Mutating a minibinder against a bacterial hemoglobin-like protein

The target is a bacterial hemoglobin-like protein with the sequence: MQTLYDQLGGEQKVRELADAFYDVMDTNERAKTIRALHPKNLDASREKFFMFLSGWLGGPPLYVNHFGHPRLRARHLPFPIGEKERDEWMLCMREAMNRVGLNDLVKAQLEGAFFRTADFMRNQG

The starting minibinder has the sequence: SEEEERRILREFYERYPQIRMLYEGYLKPELTPEEAREVVREMARLIREGAGLEDLFRFLERVKERLRRRAAQ

Computed backbone of the complex, before any changes:
């Protein structure tokens, strides 16, 4: 069975997606809530997200190899992550997928999986 | 057995790496070893009974809520 990583286009496309995601977050006023939760310089965020997405999509487990298990709850617990933040995260991801030029079938598969993941990260009502 | 249950879960992860990430990356670090063993046992049971991706998401949401309540005490 072909992984989402392979269907997306491998390392190059996943890196493009991670970069586009943060480009949108950095520039789109509708994402300013989640942007404010990130440091001024996004370079480390881009690299970490690329490595995270690689494993999440079924590719090489780069994040775990470099940083160990991600401890996602502990890392996000200090920040209010509610429906507003989830929706802004999804806005950035949808626009990033459009910019990278993914076909509609791949976008639909990823959108569903990303929403379930982003919704799972909520720590507010 | 524990070995069989972990094998079942590992095979499920190959198809649905998002479940691996949510459990291993989000929930497991906050669980005691006994709690983690129970979660793996239940996921394997659900998978053996034919559970799909959405069923595992719902189960992990229940585990997440249990952690939330525990922290509030």
């Amino acid at each position: 069975m072909q992984t989402l990583y392979d269907q997306l286009g491998g390392e190059q496309k996943v890196r493009e997606l991670a970069d586009a995601f943060y480009d949108v977050m950095d520039t789109n006023e509708r994402a300013k809530t989640i942007r404010a939760l990130h440091p001024k310089n996004l370079d480390a965020s881009r690299e970490k997200f690329f490595m995270f997405l690689s494993g999440w999509l079924g590719g090489p487990p780069l994040y775990v190899n470099h940083f160990g298990h991600p401890r996602l709850r502990a890392r996000h617990l200090p920040f209010p992550i509610g429906e507003k933040e989830r929706d802004e995260w999804m806005l950035c991801m949808r626009e990033a997928m459009n910019r990278v030029g993914l076909n509609d079938l791949v976008k639909a598969q990823l959108e569903g999986a990303f929403f379930r993941t982003a919704d799972f990260m909520r720590n507010q009502g | 057995s524990e070995e069989e249950e972990r094998r079942i879960l590992r095979e499920f992860y190959e198809r649905y790496p998002q479940i691996r990430m949510l459990y291993e990356g989000y929930l497991k670090p906050e669980l005691t070893p006994e709690e983690a063993r129970e979660v793996v046992r239940e996921m394997a049971r659900l998978i053996r009974e034919g559970a799909g991706l959405e069923d595992l998401f719902r189960f992990l949401e229940r585990v997440k809520e249990r952690l939330r309540r525990r922290a509030a005490q």

Every structure and every effect reported here comes from computational prediction, not from measurement.

Step 1. Modeling suggests that, upon E54K, the binder loses affinity for the target. In the starting design, E54 on the binder's helix 4 forms a salt bridge with target R116. The variant cannot be placed with confidence, but lysine would remove that attraction and probably repel the arginine. The starting design remains the running best.

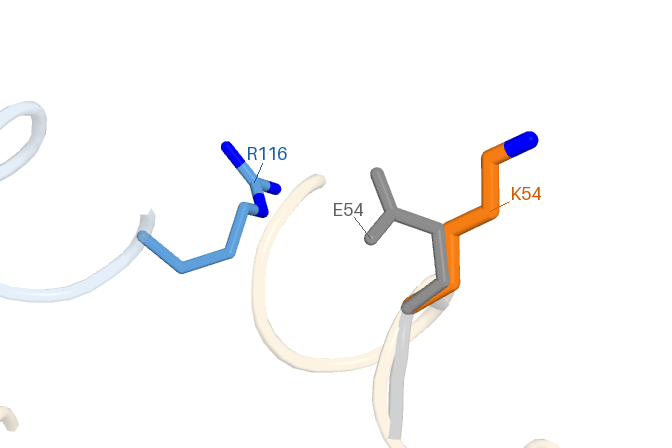
E54K is overlaid on the earlier pose beside target R116, with the old side chain gray, the new one orange and the target blue. Here and below, any dashes link polar atoms that lie close in one sampled model; some don't hold up in repeat predictions, and the text doesn't count them.

Step 2. For K64Y, the predicted call is worse, and the mutation is dropped. Binder K64, further along helix 4, packs against target F120 and hydrogen bonds to the backbone of target F120 and R122. No reliable pose emerges with tyrosine. A rigid ring probably cannot imitate lysine, whose flexible stem lies along a hydrophobic surface while its amino group reaches backbone oxygens.

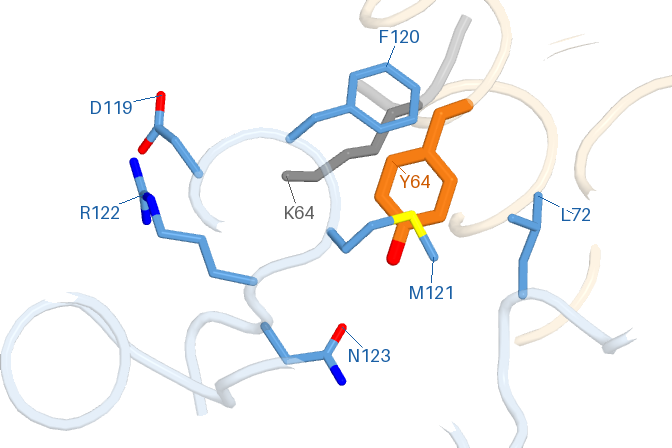
K64Y is shown with target residues including D119, F120 and R122.

Step 3. Predicted affinity for the R58D variant goes up sharply. Arginine at this helix 4 position only grazes target R116, whereas aspartate forms a salt bridge with it. Binder Q18 also gains a hydrogen bond to the backbone of target W56. The likely benefit is that a positive charge near R116 gives way to a complementary one. This variant becomes the running best.

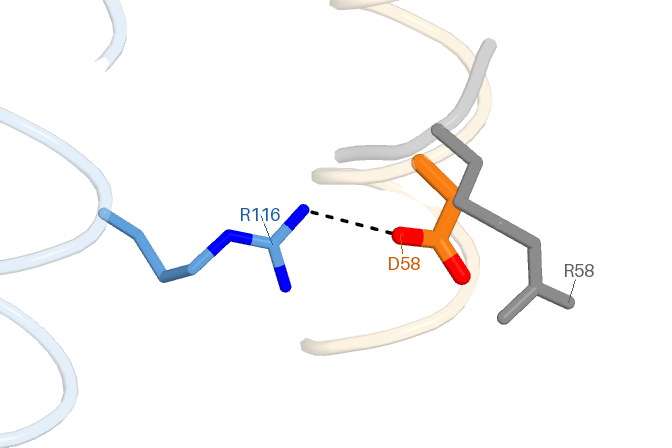
R58D is shown beside target R116.

Step 4. When G25D is compared with the running best, the computed outcome is negative for binding. On the binder's helix 2, aspartate keeps glycine's backbone hydrogen bond to target L72 and adds packing against target P70 and L72. However, binder Q18 loses its new hydrogen bond, and the salt bridges from binder E30 to target R73 and from binder E61 to target R116 disappear. In this background, those losses may outweigh the added packing. Glycine stays.

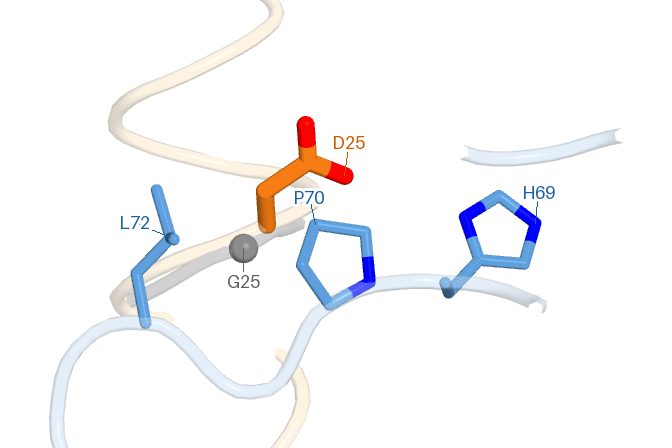
G25D is shown with target H69, P70 and L72.

Step 5. Modeling suggests that, with E54D, the binder retains about the same affinity. Aspartate is one methylene group shorter than glutamate, yet it makes the same salt bridge with target R116. Taken with step 1, this implies that charge matters more than length here. The running best is unchanged.

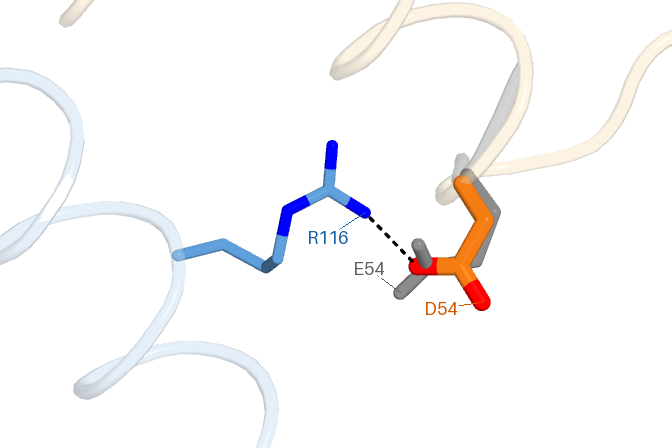
E54D is shown beside target R116.

Step 6. For L60M, the predicted call is better, and the mutation is carried forward. Both leucine and methionine pack against target F120 from helix 4, while the salt bridge between binder E61 and target R116 is lost. The contacts therefore do not explain the gain, although an unbranched, flexible side chain may fit the aromatic ring more comfortably.

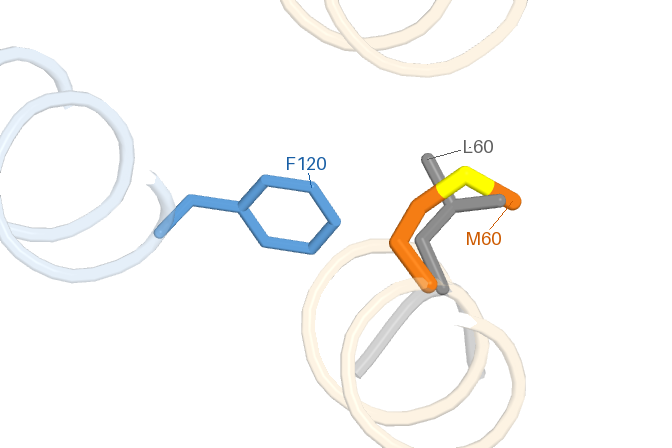
L60M is shown beside target F120.

Step 7. Predicted affinity for the Y26H and P29V variant goes down steeply, and neither mutation is kept. On helix 2, binder Y26 packs against target L72, R73, F120 and M121, and binder P29 rests against target R71. The variant has no dependable pose. The smaller, more polar histidine may cover this broad patch poorly, and replacing proline may alter the local backbone, but the two effects cannot be separated.

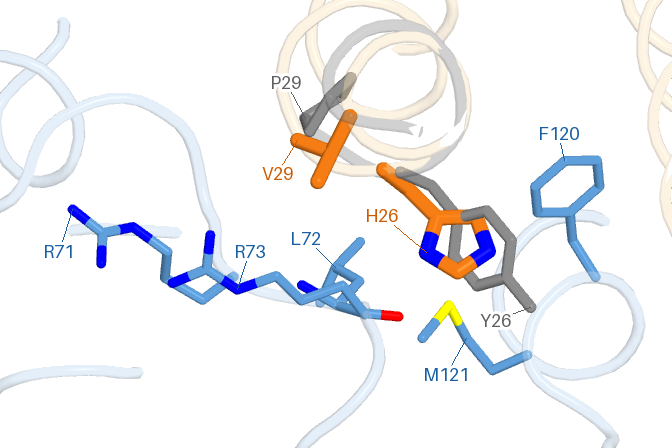
Y26H and P29V are shown with target R71, L72, R73, F120 and M121.

Step 8. With M21I, G25D and E54D together, the computed outcome against the running best is positive for binding, and all three are carried forward. On helix 2, binder I21 keeps methionine's packing against target F52 and W56 but gives up target P70. Binder D25 now packs against P70 and L72 and hydrogen bonds to target H69, a bond absent in step 4. Binder D54 preserves the R116 salt bridge. Binder R20 and P29 gain hydrogen bonds to target G55 and R71, respectively, while binder E30 loses its bridge to target R73. The shorter isoleucine may leave room for aspartate near P70, although no single mutation can be credited.

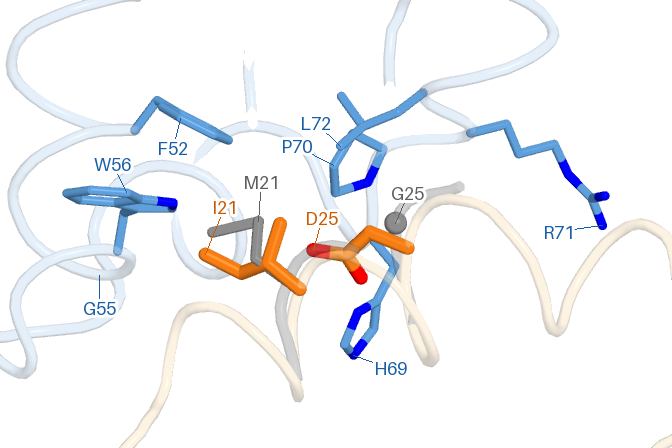
M21I and G25D are shown with target residues including F52, W56, H69, P70 and L72.

Step 9. Modeling suggests that, upon F57D and M60W, the binder loses much of its affinity, so the pair is discarded. Binder F57 packs against target A113 and R116, and binder M60 against target F120. The variant's placement is uncertain. Aspartate could complement R116 but sacrifices a large hydrophobic surface, and tryptophan may crowd F120. Either mutation could be responsible.

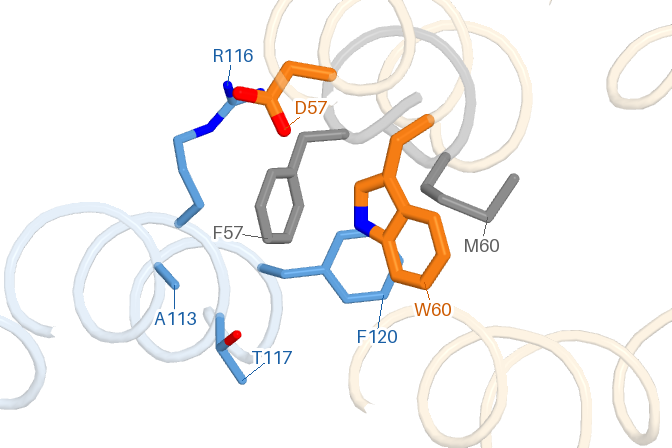
F57D and M60W are overlaid on the earlier pose with target A113, R116, T117 and F120.

Step 10. For D25A, the predicted call is worse. Alanine keeps the packing against target P70 and L72 and the backbone bond to L72, but it cannot hydrogen bond to target H69. Binder R20 and P29 lose their hydrogen bonds and binder F57 leaves target A113, although the E30 bridge to target R73 returns. The carboxylate appears to help in this background, and D25 stays.

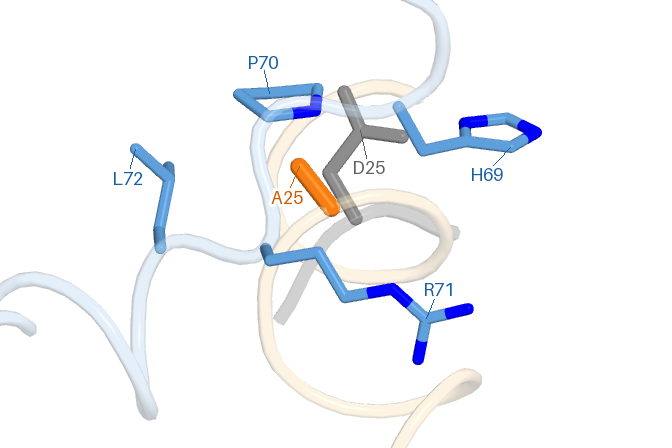
D25A is shown with target H69, P70, R71 and L72.

Step 11. Predicted affinity for the D25E variant goes down. Glutamate preserves the charge and the contacts with target P70 and L72, yet the hydrogen bond to target H69 is lost, as is the bond from binder P29 to target R71. Unlike position 54, this position seems to depend on exactly where the carboxylate sits. Aspartate is again retained.

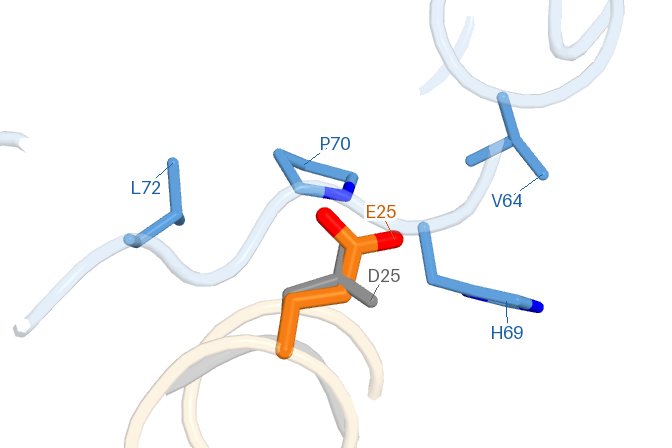
D25E is shown with target V64, H69, P70 and L72.

Step 12. When L22I is compared with the running best, the computed outcome is negative for binding, so leucine stays. Both isomers pack against target F120 from helix 2, while binder F57 trades its contact with target A113 for one with T117. Isoleucine branches closer to the backbone and may disturb the neighboring packing, but the contacts offer no firm explanation.

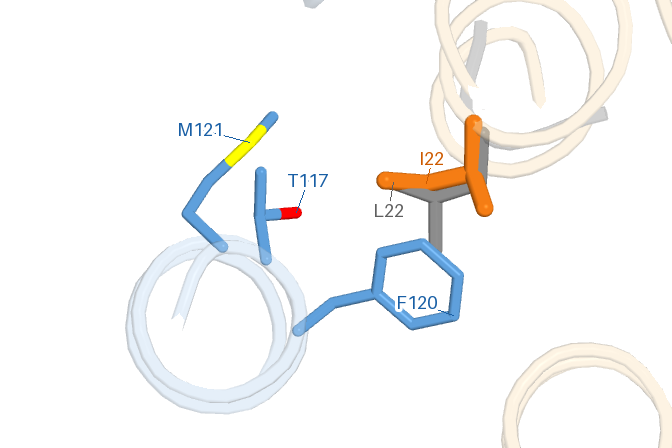
L22I is shown with target T117, F120 and M121.

Step 13. Modeling suggests that E61R costs the binder a great deal of affinity, and it is not kept. Binder E61, on helix 4, packs against target F120 and lies near the like-charged target D119, so reversing its charge might seem helpful. Arginine keeps the packing but instead approaches another like charge, target R116. Binder P17 and Q18 lose their packing and hydrogen bond, respectively, with target W56, and binder P29 loses its bond to target R71. As at positions 54 and 58, a positive charge near R116 appears unfavorable.

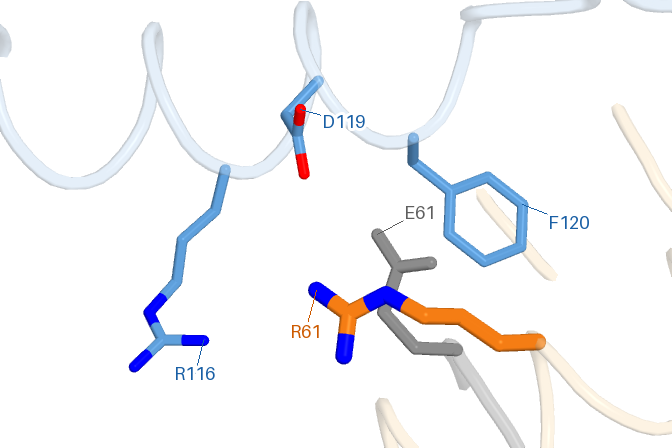
E61R is shown with target R116, D119 and F120.

Step 14. For G52S with L56A, the predicted call is better, and both are carried forward. Binder position 52 lies in a loop and position 56 in helix 4, and neither makes steady contact with the target before or after mutation. The pose nevertheless shifts. Binder D25 gains packing and a salt bridge with target R73, and binder L22 reaches target M121. In exchange, binder P17 and I21 leave target W56, and binder R20 loses its bond to target G55. The effect is presumably indirect, perhaps through how the binder's helices settle together, and cannot be assigned to either mutation alone.

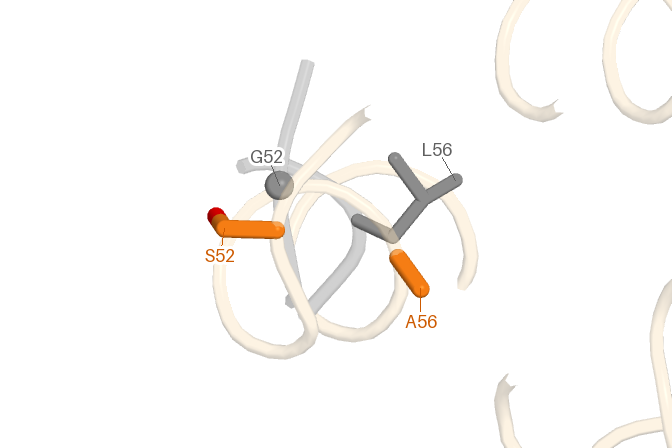
G52S and L56A are shown, with no target residue close enough to be drawn.

Step 15. Predicted affinity for the Y26W and F57W variant goes down sharply, and the running best stands. Both tryptophans still pack against the target. Binder W26 keeps F120 and M121 but exchanges A74 for L72 and R73, while binder W57 keeps R116 but exchanges A113 for T117 and F120. Binder D25 makes other contacts but loses its salt bridge with target R73. One or both larger rings may push the interface out of register, so touching more residues need not mean a better fit.

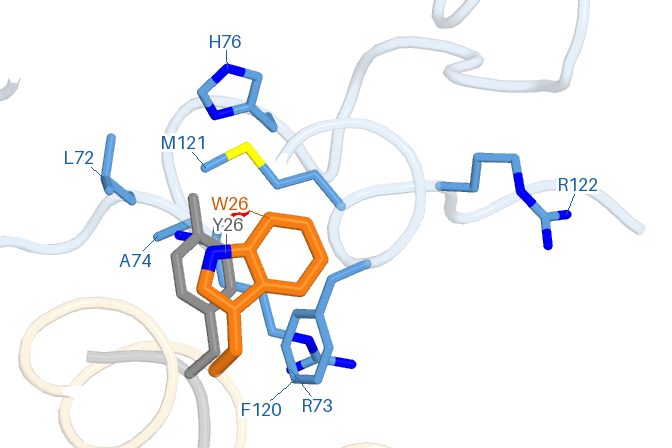
Y26W is shown with target residues including L72, R73, A74, F120 and M121.

Step 16. With L27R, D54N and E61A together, the computed outcome against the running best is strongly negative for binding, and none is kept. Binder L27, on helix 2, and binder E61 both pack against target F120, while binder D54 pairs with target R116. The modeled complex is too uncertain to supply new contacts. Plausible costs include a charge beside F120, less packing around its ring and a lost salt bridge, but their shares are unknown.

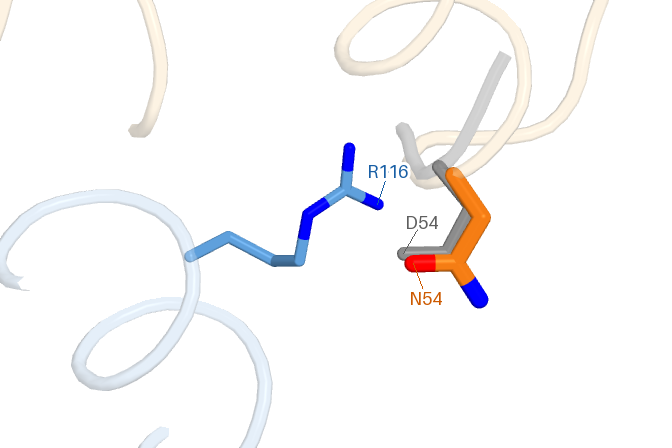
D54N is overlaid on the earlier pose beside target R116.

Step 17. Modeling suggests that, upon E24R and K64E, the binder suffers a large loss of affinity, so both are dropped. Binder E24, on helix 2, only brushes target P70 and R73, whereas binder K64 packs against target F120 and hydrogen bonds to its backbone. No convincing pose is found. Glutamate cannot donate that bond and may repel target D119, while the new arginine may repel R73. Either charge reversal could contribute.

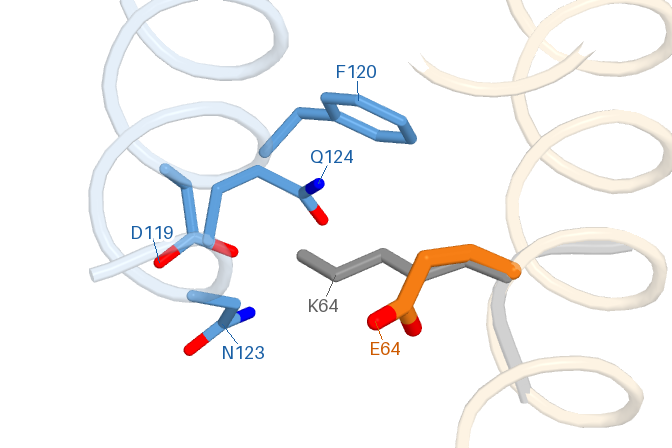
K64E is overlaid on the earlier pose with target D119, F120, N123 and Q124.

Step 18. For E30L with K64I, the predicted call is much worse, and the running best is unchanged. Binder E30, on helix 2, forms a salt bridge with target R71 in the running best. Leucine cannot make that bridge, and isoleucine cannot supply lysine's hydrogen bond to target F120. The pose is again unreliable. Every variant lacking K64 has fared worse, although only step 2 tests that position alone.

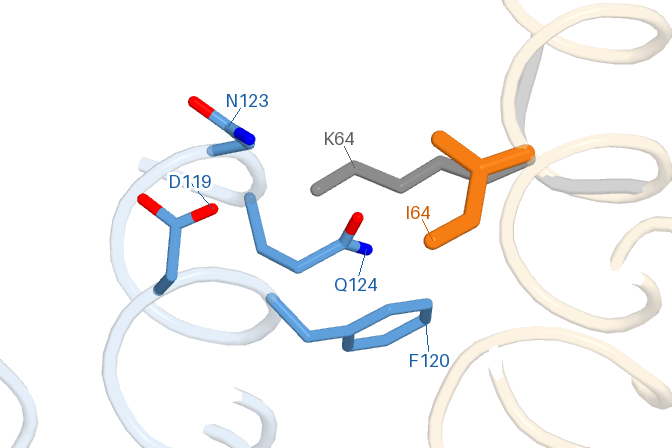
K64I is overlaid on the earlier pose with target D119, F120, N123 and Q124.

Step 19. Predicted affinity for the F57I variant goes down steeply, so phenylalanine stays. Isoleucine still packs against target R116 but no longer reaches target A113. Hydrophobicity alone seems insufficient here, and the flat phenyl ring probably spans the two residues in a way that a shorter, branched side chain cannot.

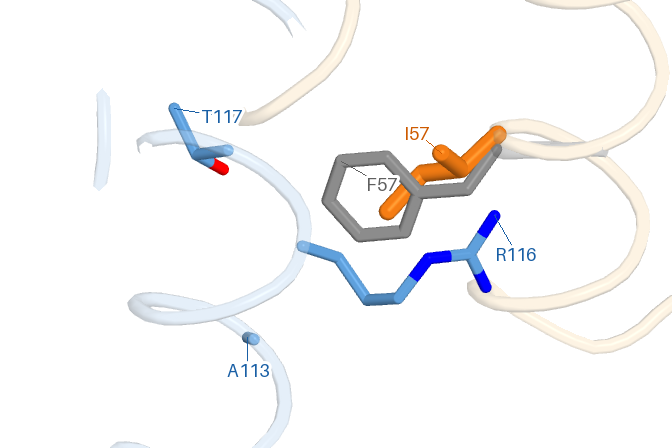
F57I is shown with target A113, R116 and T117.

The best design overall is the one from step 14, which carries M21I, G25D, G52S, E54D, L56A, R58D and L60M. Its interface is modeled with confidence, and its predicted binding is far better than that of the starting design.

Its sequence is: SEEEERRILREFYERYPQIRILYEDYLKPELTPEEAREVVREMARLIREGASLDDAFDFMERVKERLRRRAAQ

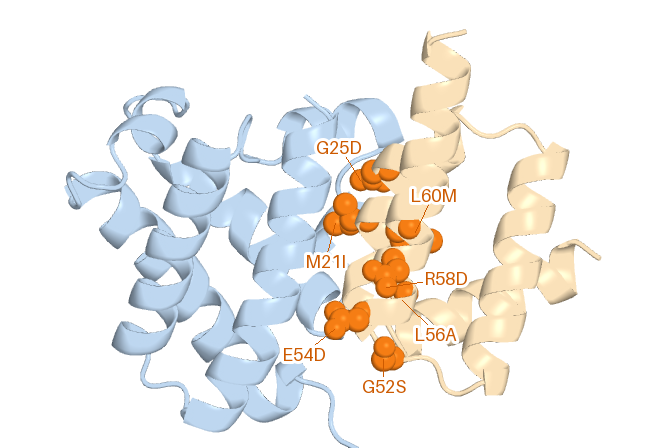
The final complex is shown with the target pale blue, the binder pale orange and the side chains that differ from the start as orange spheres.

The predictions favor a binder that surrounds target F120 with closely fitted side chains from helices 2 and 4. Binder L22, Y26, L27 and M60 supply this packing, together with the stems of E61 and K64. Leucine is preferred to isoleucine at position 22 and methionine to leucine at position 60, while lysine at 64 adds a hydrogen bond to the target backbone. Phenylalanine at binder position 57 covers target A113 and R116. At another part of the site, binder I21 packs against target F52, and binder Q18 packs and hydrogen bonds with target W56.

Around this core, the predictions favor acidic side chains facing the target's arginines. Binder positions 54 and 58 pair with R116, with either acid serving at 54, and binder E30 pairs with R71. Aspartate at binder position 25 pairs with R73, but it is favored only in the company of other mutations. Positions away from the interface, such as 52 and 56, may also help set the pose.

The predictions disfavor positive charge at binder positions 54, 58 and 61, isoleucine in place of F57, and replacement of K64. Variants that alter Y26 or put tryptophan at position 57 or 60 also fare poorly, though each includes a second mutation that may share the blame.